The target is a limonene-1,2-epoxide hydrolase domain-containing protein from Gammaproteobacteria, or possibly one domain of it.

Target sequence: MDNNAFVLNRRALMLAGAGLATASVAGCATATNQPVMGNKKDHWTEEEQANVDLVTRFCDDWSRMDAEYLTTFLDEKIIYQMFEGRPDIVGKDDFIKVLDKFLKSMKKVEWITRNSEAIGPIVINERFDHFYAQNDKRSMHFEIAGYFLVKKGKIQVWRDFSLPGGMSKVGPLVPRD

The starting design is a 78-residue minibinder: MTSEEAFELIKSKILANIEKMEKLEKGVMETLDDVVKTIYALIGILKPDQIKEIRSLPYELVDKLEEHQDKMEEIAAQ

Folding the sequences together gives this model.
Amino acid sequence: MDNNAFVLNRRALMLAGAGLATASVAGCATATNQPVMGNKKDHWTEEEQANVDLVTRFCDDWSRMDAEYLTTFLDEKIIYQMFEGRPDIVGKDDFIKVLDKFLKSMKKVEWITRNSEAIGPIVINERFDHFYAQNDKRSMHFEIAGYFLVKKGKIQVWRDFSLPGGMSKVGPLVPRD
Amino acid sequence: MTSEEAFELIKSKILANIEKMEKLEKGVMETLDDVVKTIYALIGILKPDQIKEIRSLPYELVDKLEEHQDKMEEIAAQ
């Protein structure tokens, strides 16, 4: 059958690509090379793994609610964006100033890393960021995707963003306020 | 020229160029966001040898960002 006779819309082209992938899947599958689950993946170098571990620990340690401690993970010239559309916060001093003001109204913080990816100095993660306020009605829960640039064991850039197409693979796991 | 006229010219020049630097900085960060969002959307369908081939390119982005930061600090210190 001539494939030119089946000019397809974009969705049908993706299904034809899946059919072609099925036809070509007879490639080498070996029992000795299994995908790494969770925060370990076969394609990561030792440096990429270390960067994921650093960023994961940084996110986990937000439960300490200690802005000065958190700056020990950061480069002196850190460029931080809390969420899309906000001005960048540059440098450790401004990072501390912003976080101390925010954390005063919180009684507990818990960040849960759901998935990570890395390539070179880039770490991307998906998180649930729980902020439990002193006034429970002001508590906040965010579904976040963010990226980190890491060099020589320090975070140089951290920016959180919205994903194209939403968060369908993550789903609503925590009720919003 | 009077000293007051010289003062206003210098002040005006500095303020105008601060604004230009801020726009350039915003453009650099938006470029990084675009690259990362593209990687996030597409990296999952790359083959391992394709990932190995492109792995070094993000290091070039970090180096360029650091060069930009260093140049801005050098200018500010003068």

The site centres on target strands carrying I119, I122, I124, Y147 and L149, a largely hydrophobic patch bordered by E126 and R159. Binder helix 2 lies along these strands, while helix 3 reaches the target's G120–P121 loop and the helix bearing E47 and E48.

All structures and binding changes here are computed predictions, not experimental observations. Each candidate makes one replacement in the current lead, the best design so far.

## Candidate 1: Y40->H

The Y40->H variant probably binds far less strongly than the starting design. On helix 2, Y40 rests against target I124, F161 and L163 and hydrogen-bonds to E126. The histidine variant cannot be placed reliably, so its contacts offer no explanation. The starting design remains the lead.

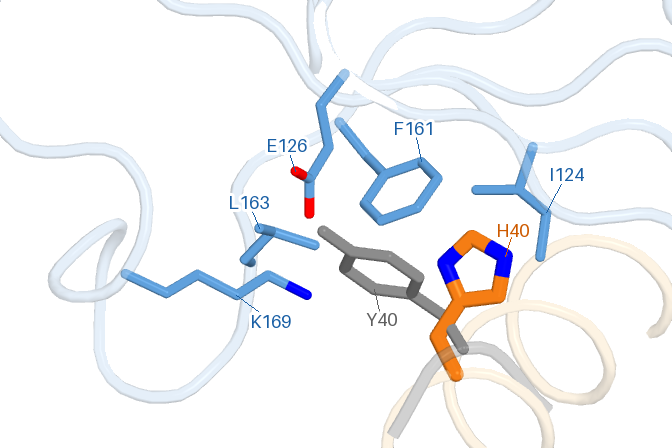
Y40->H laid onto the earlier pose, with the old side chain gray, the new one orange, and target I124, E126, F161 and L163 blue. Each close-up shows one of several predicted models, with close polar atoms joined by dashes; the text counts only contacts that most of the models share.

## Candidate 2: M29->E

The binder bearing M29->E is predicted to outperform the current lead by a wide margin. Methionine, on helix 2, lies against target I79 and R159. Glutamate keeps the R159 contact and adds a salt bridge to it, which plausibly outweighs repulsion from nearby target D88. E29 is carried forward.

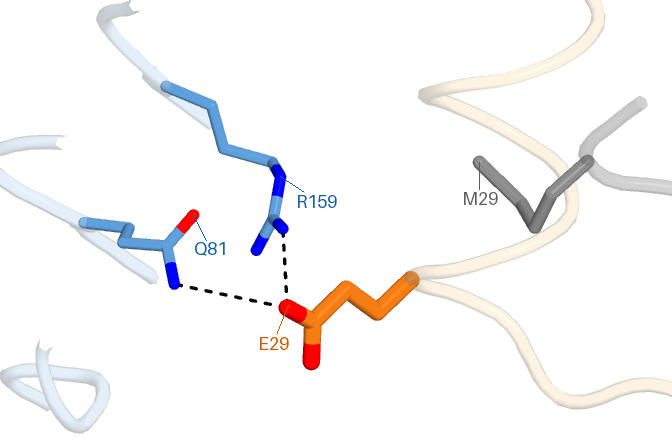
M29->E beside target Q81 and R159, with the old binder laid onto the new pose.

## Candidate 3: G44->K

For G44->K, the prediction is no change from the current lead. Glycine has no persistent target contact at this helix 2 position. Lysine only grazes target K40, N115 and E117 in a shifted pose, apparently too loosely to matter. G44 stays.

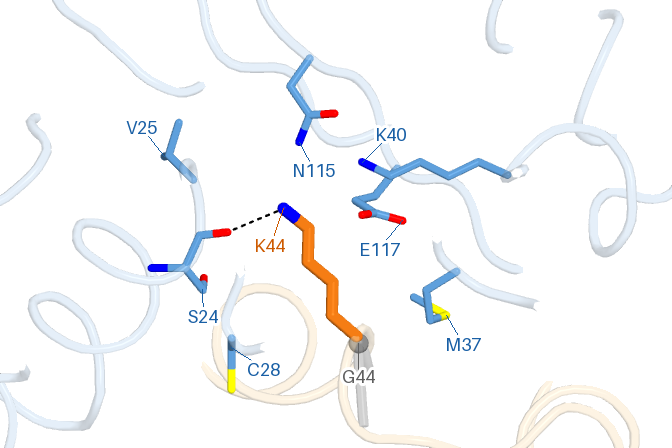
G44->K with target residues including K40, N115 and E117.

## Candidate 4: L32->V

The L32->V variant is expected to bind the target much worse. In the current lead, L32 of helix 2 nestles against target Y147 and V157. Valine keeps only Y147 and the pose moves, suggesting that it is too short to fill this hydrophobic spot. L32 is retained.

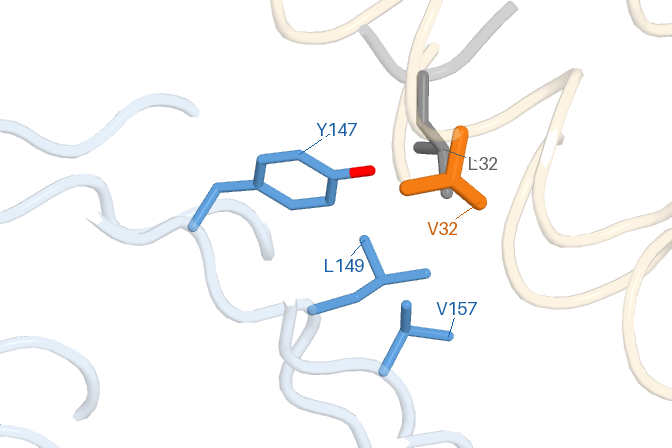
L32->V beside target Y147, L149 and V157.

## Candidate 5: L32->Y

The computed outcome of L32->Y is a large loss in target engagement. Tyrosine merely brushes target Y147 and L149. The binder shifts, losing the salt bridge from E29 to target R159 and the backbone hydrogen bond from D33 to target Y147. Together with valine, this suggests a space suited to leucine's size and shape. L32 stays.

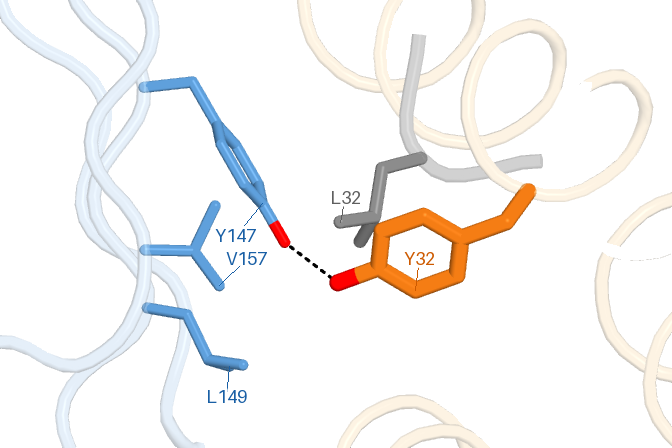
L32->Y beside target Y147, L149 and V157.

## Candidate 6: Y40->H with E29 present

The Y40->H variant probably binds about as strongly as the current lead. Histidine gives up tyrosine's contacts with target M14, F161 and L163 but keeps I124 and the hydrogen bond to E126. The same replacement is costly in the starting design, so anchoring by E29 may make the smaller ring tolerable. Y40 is kept.

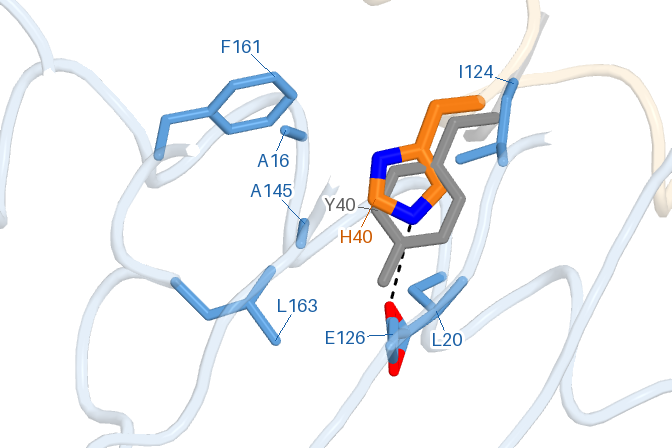
Y40->H with target residues including I124, E126, F161 and L163.

## Candidate 7: E8->Q

The binder bearing E8->Q is predicted to perform like the current lead. Neither side chain engages the target steadily from helix 1. The salt bridge from E29 to target R159 disappears without evident cost, a caution against crediting that bond alone for E29's benefit. E8 stays.

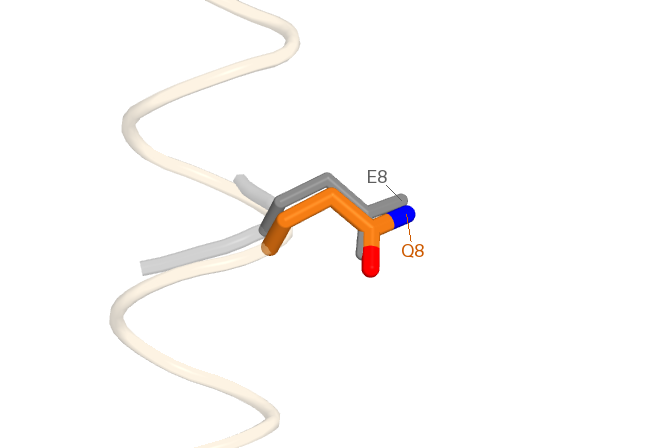
E8->Q, with no target residue near enough to draw.

## Candidate 8: Y59->E

For Y59->E, the prediction is a steep regression from the current lead. On helix 3, tyrosine covers target G120 and P121 and hydrogen-bonds to E47. Glutamate retains only P121 and brings a negative charge close to E47, a likely repulsion. In the shifted pose, binder D63 gains a salt bridge to target K151, but D33 loses its bonds to target Y147 and R159. Y59 is retained.

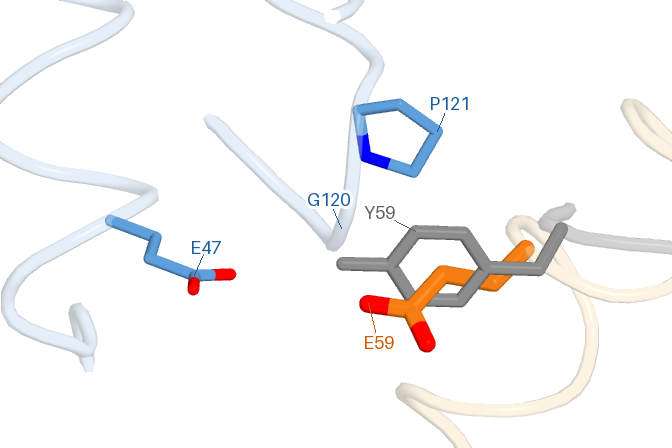
Y59->E beside target E47, G120 and P121.

## Candidate 9: L42->W

The L42->W variant is expected to bind the target better than the current lead. Leucine, on helix 2, touches target L15, whereas tryptophan has no lasting target contact, so the contacts do not explain the gain. The larger ring might support the binder's own fold. W42 joins E29 in the lead.

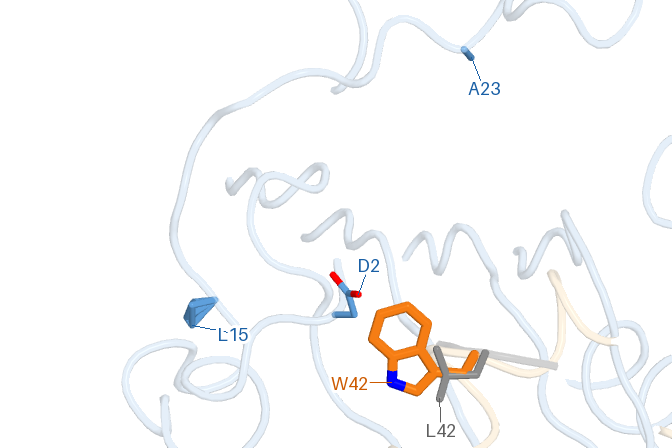
L42->W with target D2, L15 and A23.

## Candidate 10: Q69->R

The computed outcome of Q69->R is unchanged target engagement. Both side chains only skim target I79 from helix 3, and the added charge finds no partner. Q69 stays.

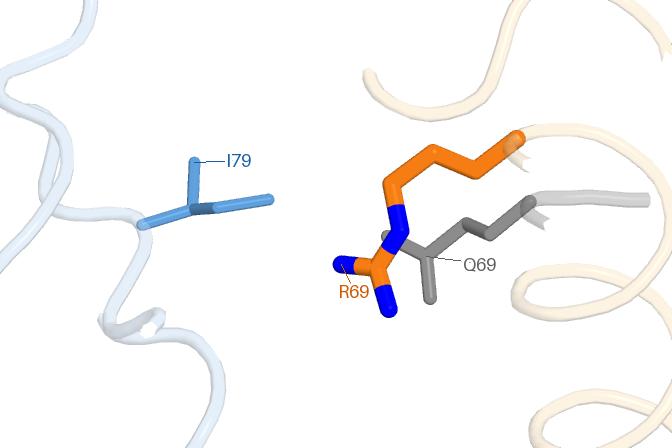
Q69->R beside target I79.

## Candidate 11: W42->N

The W42->N variant probably binds far less strongly than the current lead. Tryptophan has no steady target contact to lose, yet the asparagine variant yields no dependable pose. Since leucine also supports a defined complex, a large hydrophobic residue here may hold the binder's helices in shape. W42 is kept.

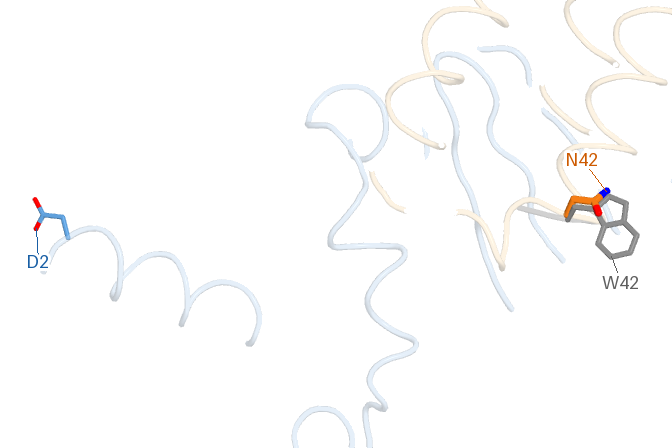
W42->N with target D2.

## Candidate 12: R55->T

The binder bearing R55->T is predicted to fall far short of the current lead. From helix 3, arginine forms a salt bridge with target E48, lies against T45 and hydrogen-bonds to the backbone of H43. Threonine makes only glancing contact with target E48, I119 and G120 as the pose moves. It seems to lack the necessary reach and charge, and R55 stays.

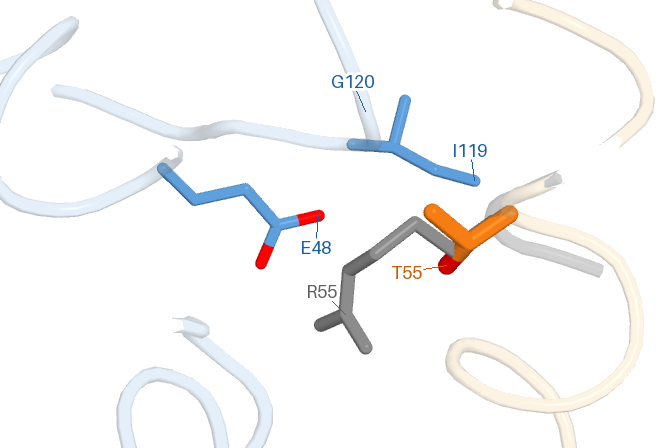
R55->T beside target E48, I119 and G120, with the old binder laid onto the new pose.

## Candidate 13: I43->V

For I43->V, the prediction is a regression from the current lead. Isoleucine on helix 2 spans target E117 and I119, while valine reaches only E117. Losing the hydrophobic contact with I119 is the likely cost. I43 is retained.

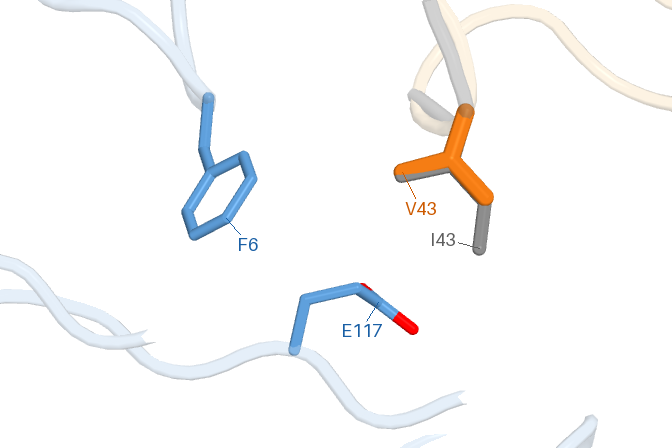
I43->V with target F6 and E117, the old binder laid onto the new pose.

## Candidate 14: Y59->D

The Y59->D variant is expected to bind the target much worse. Aspartate keeps target P121 but loses G120 and the hydrogen bond to E47, and the binder shifts. Both acidic replacements lose these interactions, which suggests that the ring and its hydroxyl matter, though negative charge may also hurt. Y59 stays.

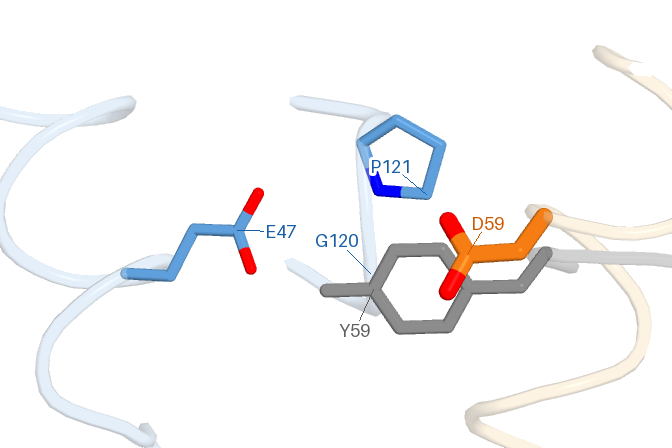
Y59->D beside target E47, G120 and P121.

## Candidate 15: R55->Q

The computed outcome of R55->Q is a large loss in target engagement. Glutamine hydrogen-bonds to target E48, but the salt bridge and the contacts with target H43 and T45 are gone. Binder V62 also leaves target P121. A neutral hydrogen bond apparently cannot substitute for arginine's network, and R55 is kept.

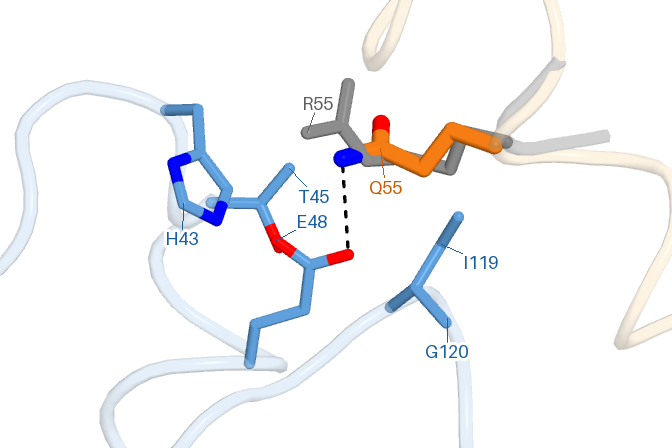
R55->Q with target residues including H43, T45 and E48.

## Candidate 16: D70->E

The D70->E variant probably binds as strongly as the current lead. Neither acid holds a target contact from this helix 3 position, so the extra length seems immaterial. D70 stays.

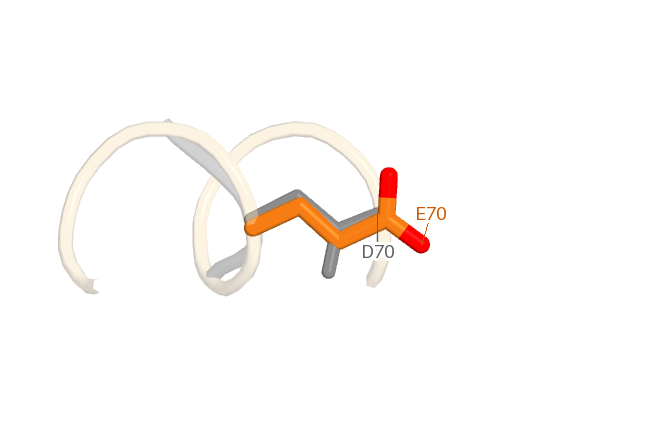
D70->E, with the old binder laid onto the new pose and no target residue near enough to draw.

## Candidate 17: E73->D

The binder bearing E73->D is predicted to match the current lead. E73, on helix 3, pairs with target K77 in the starting design but has no persistent partner in the current lead. Aspartate finds none either, and E73 stays.

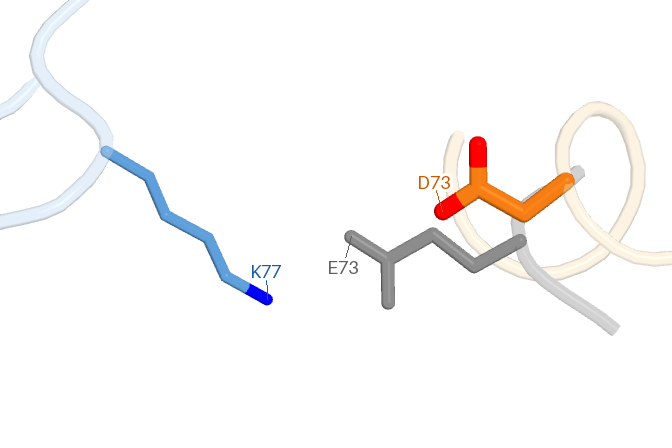
E73->D with target K77.

## Candidate 18: P58->A

For P58->A, the prediction is an improvement on the current lead. Both residues touch target I119 from helix 3. Elsewhere, binder I54 gains contact with I119, while Y40 trades target A145 and F161 for contact with E117 and a hydrogen bond to N115. Removing proline's backbone constraint may let the helices settle more favorably. A58 is carried forward.

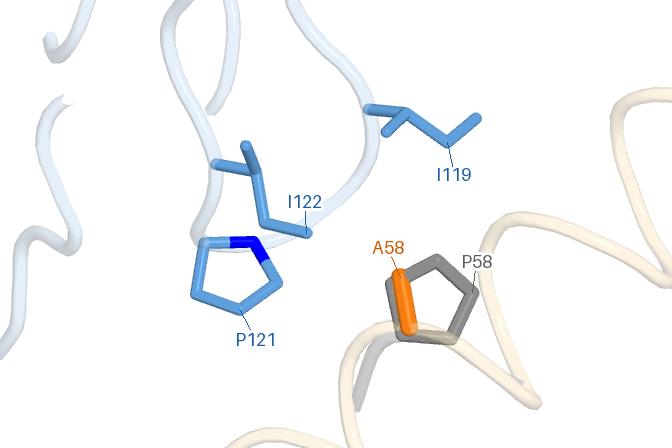
P58->A beside target I119, P121 and I122.

## The resulting design

The best design combines M29->E, L42->W and P58->A. It is predicted to bind far better than the start, with a confidently modelled interface.

Final sequence: MTSEEAFELIKSKILANIEKMEKLEKGVEETLDDVVKTIYAWIGILKPDQIKEIRSLAYELVDKLEEHQDKMEEIAAQ

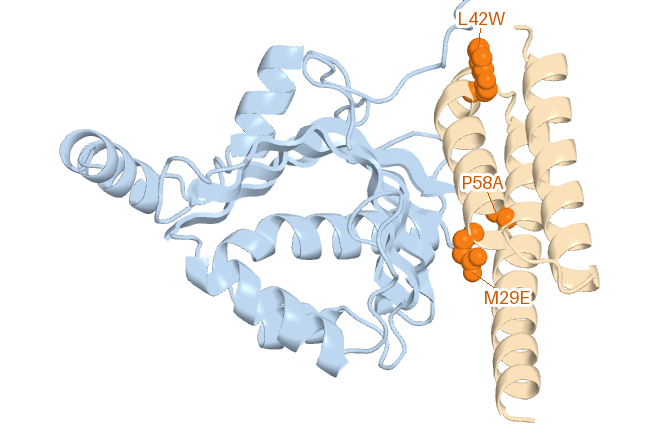
The final complex, with the target pale blue, the binder pale orange and the replaced side chains as orange spheres.

## What this target wants

On binder helix 2, the predictions favor well-fitted hydrophobic side chains against the target's strands: leucine at 32 rather than valine or tyrosine, and isoleucine at 43 rather than valine. Glutamate is favored at 29, facing target R159. Tyrosine at 40 bonds to target E126, with histidine tolerated only in the design carrying E29.

On helix 3, they favor arginine at 55 and tyrosine at 59, facing target E48 and E47 respectively. Shorter neutral residues at 55 and acids at 59 are strongly disfavored.

Binder V36, I39 and V62 add hydrophobic contact in the modelled complex, while D33 pairs with target R159, K37 with target E84, and D63 and E66 with target K151. These positions remain untested.

The predictions also favor tryptophan at 42, where asparagine is very costly, and alanine over proline at 58, both perhaps through the binder's own shape. The replacements tried at binder positions 8, 44, 69, 70 and 73 offer no predicted gain.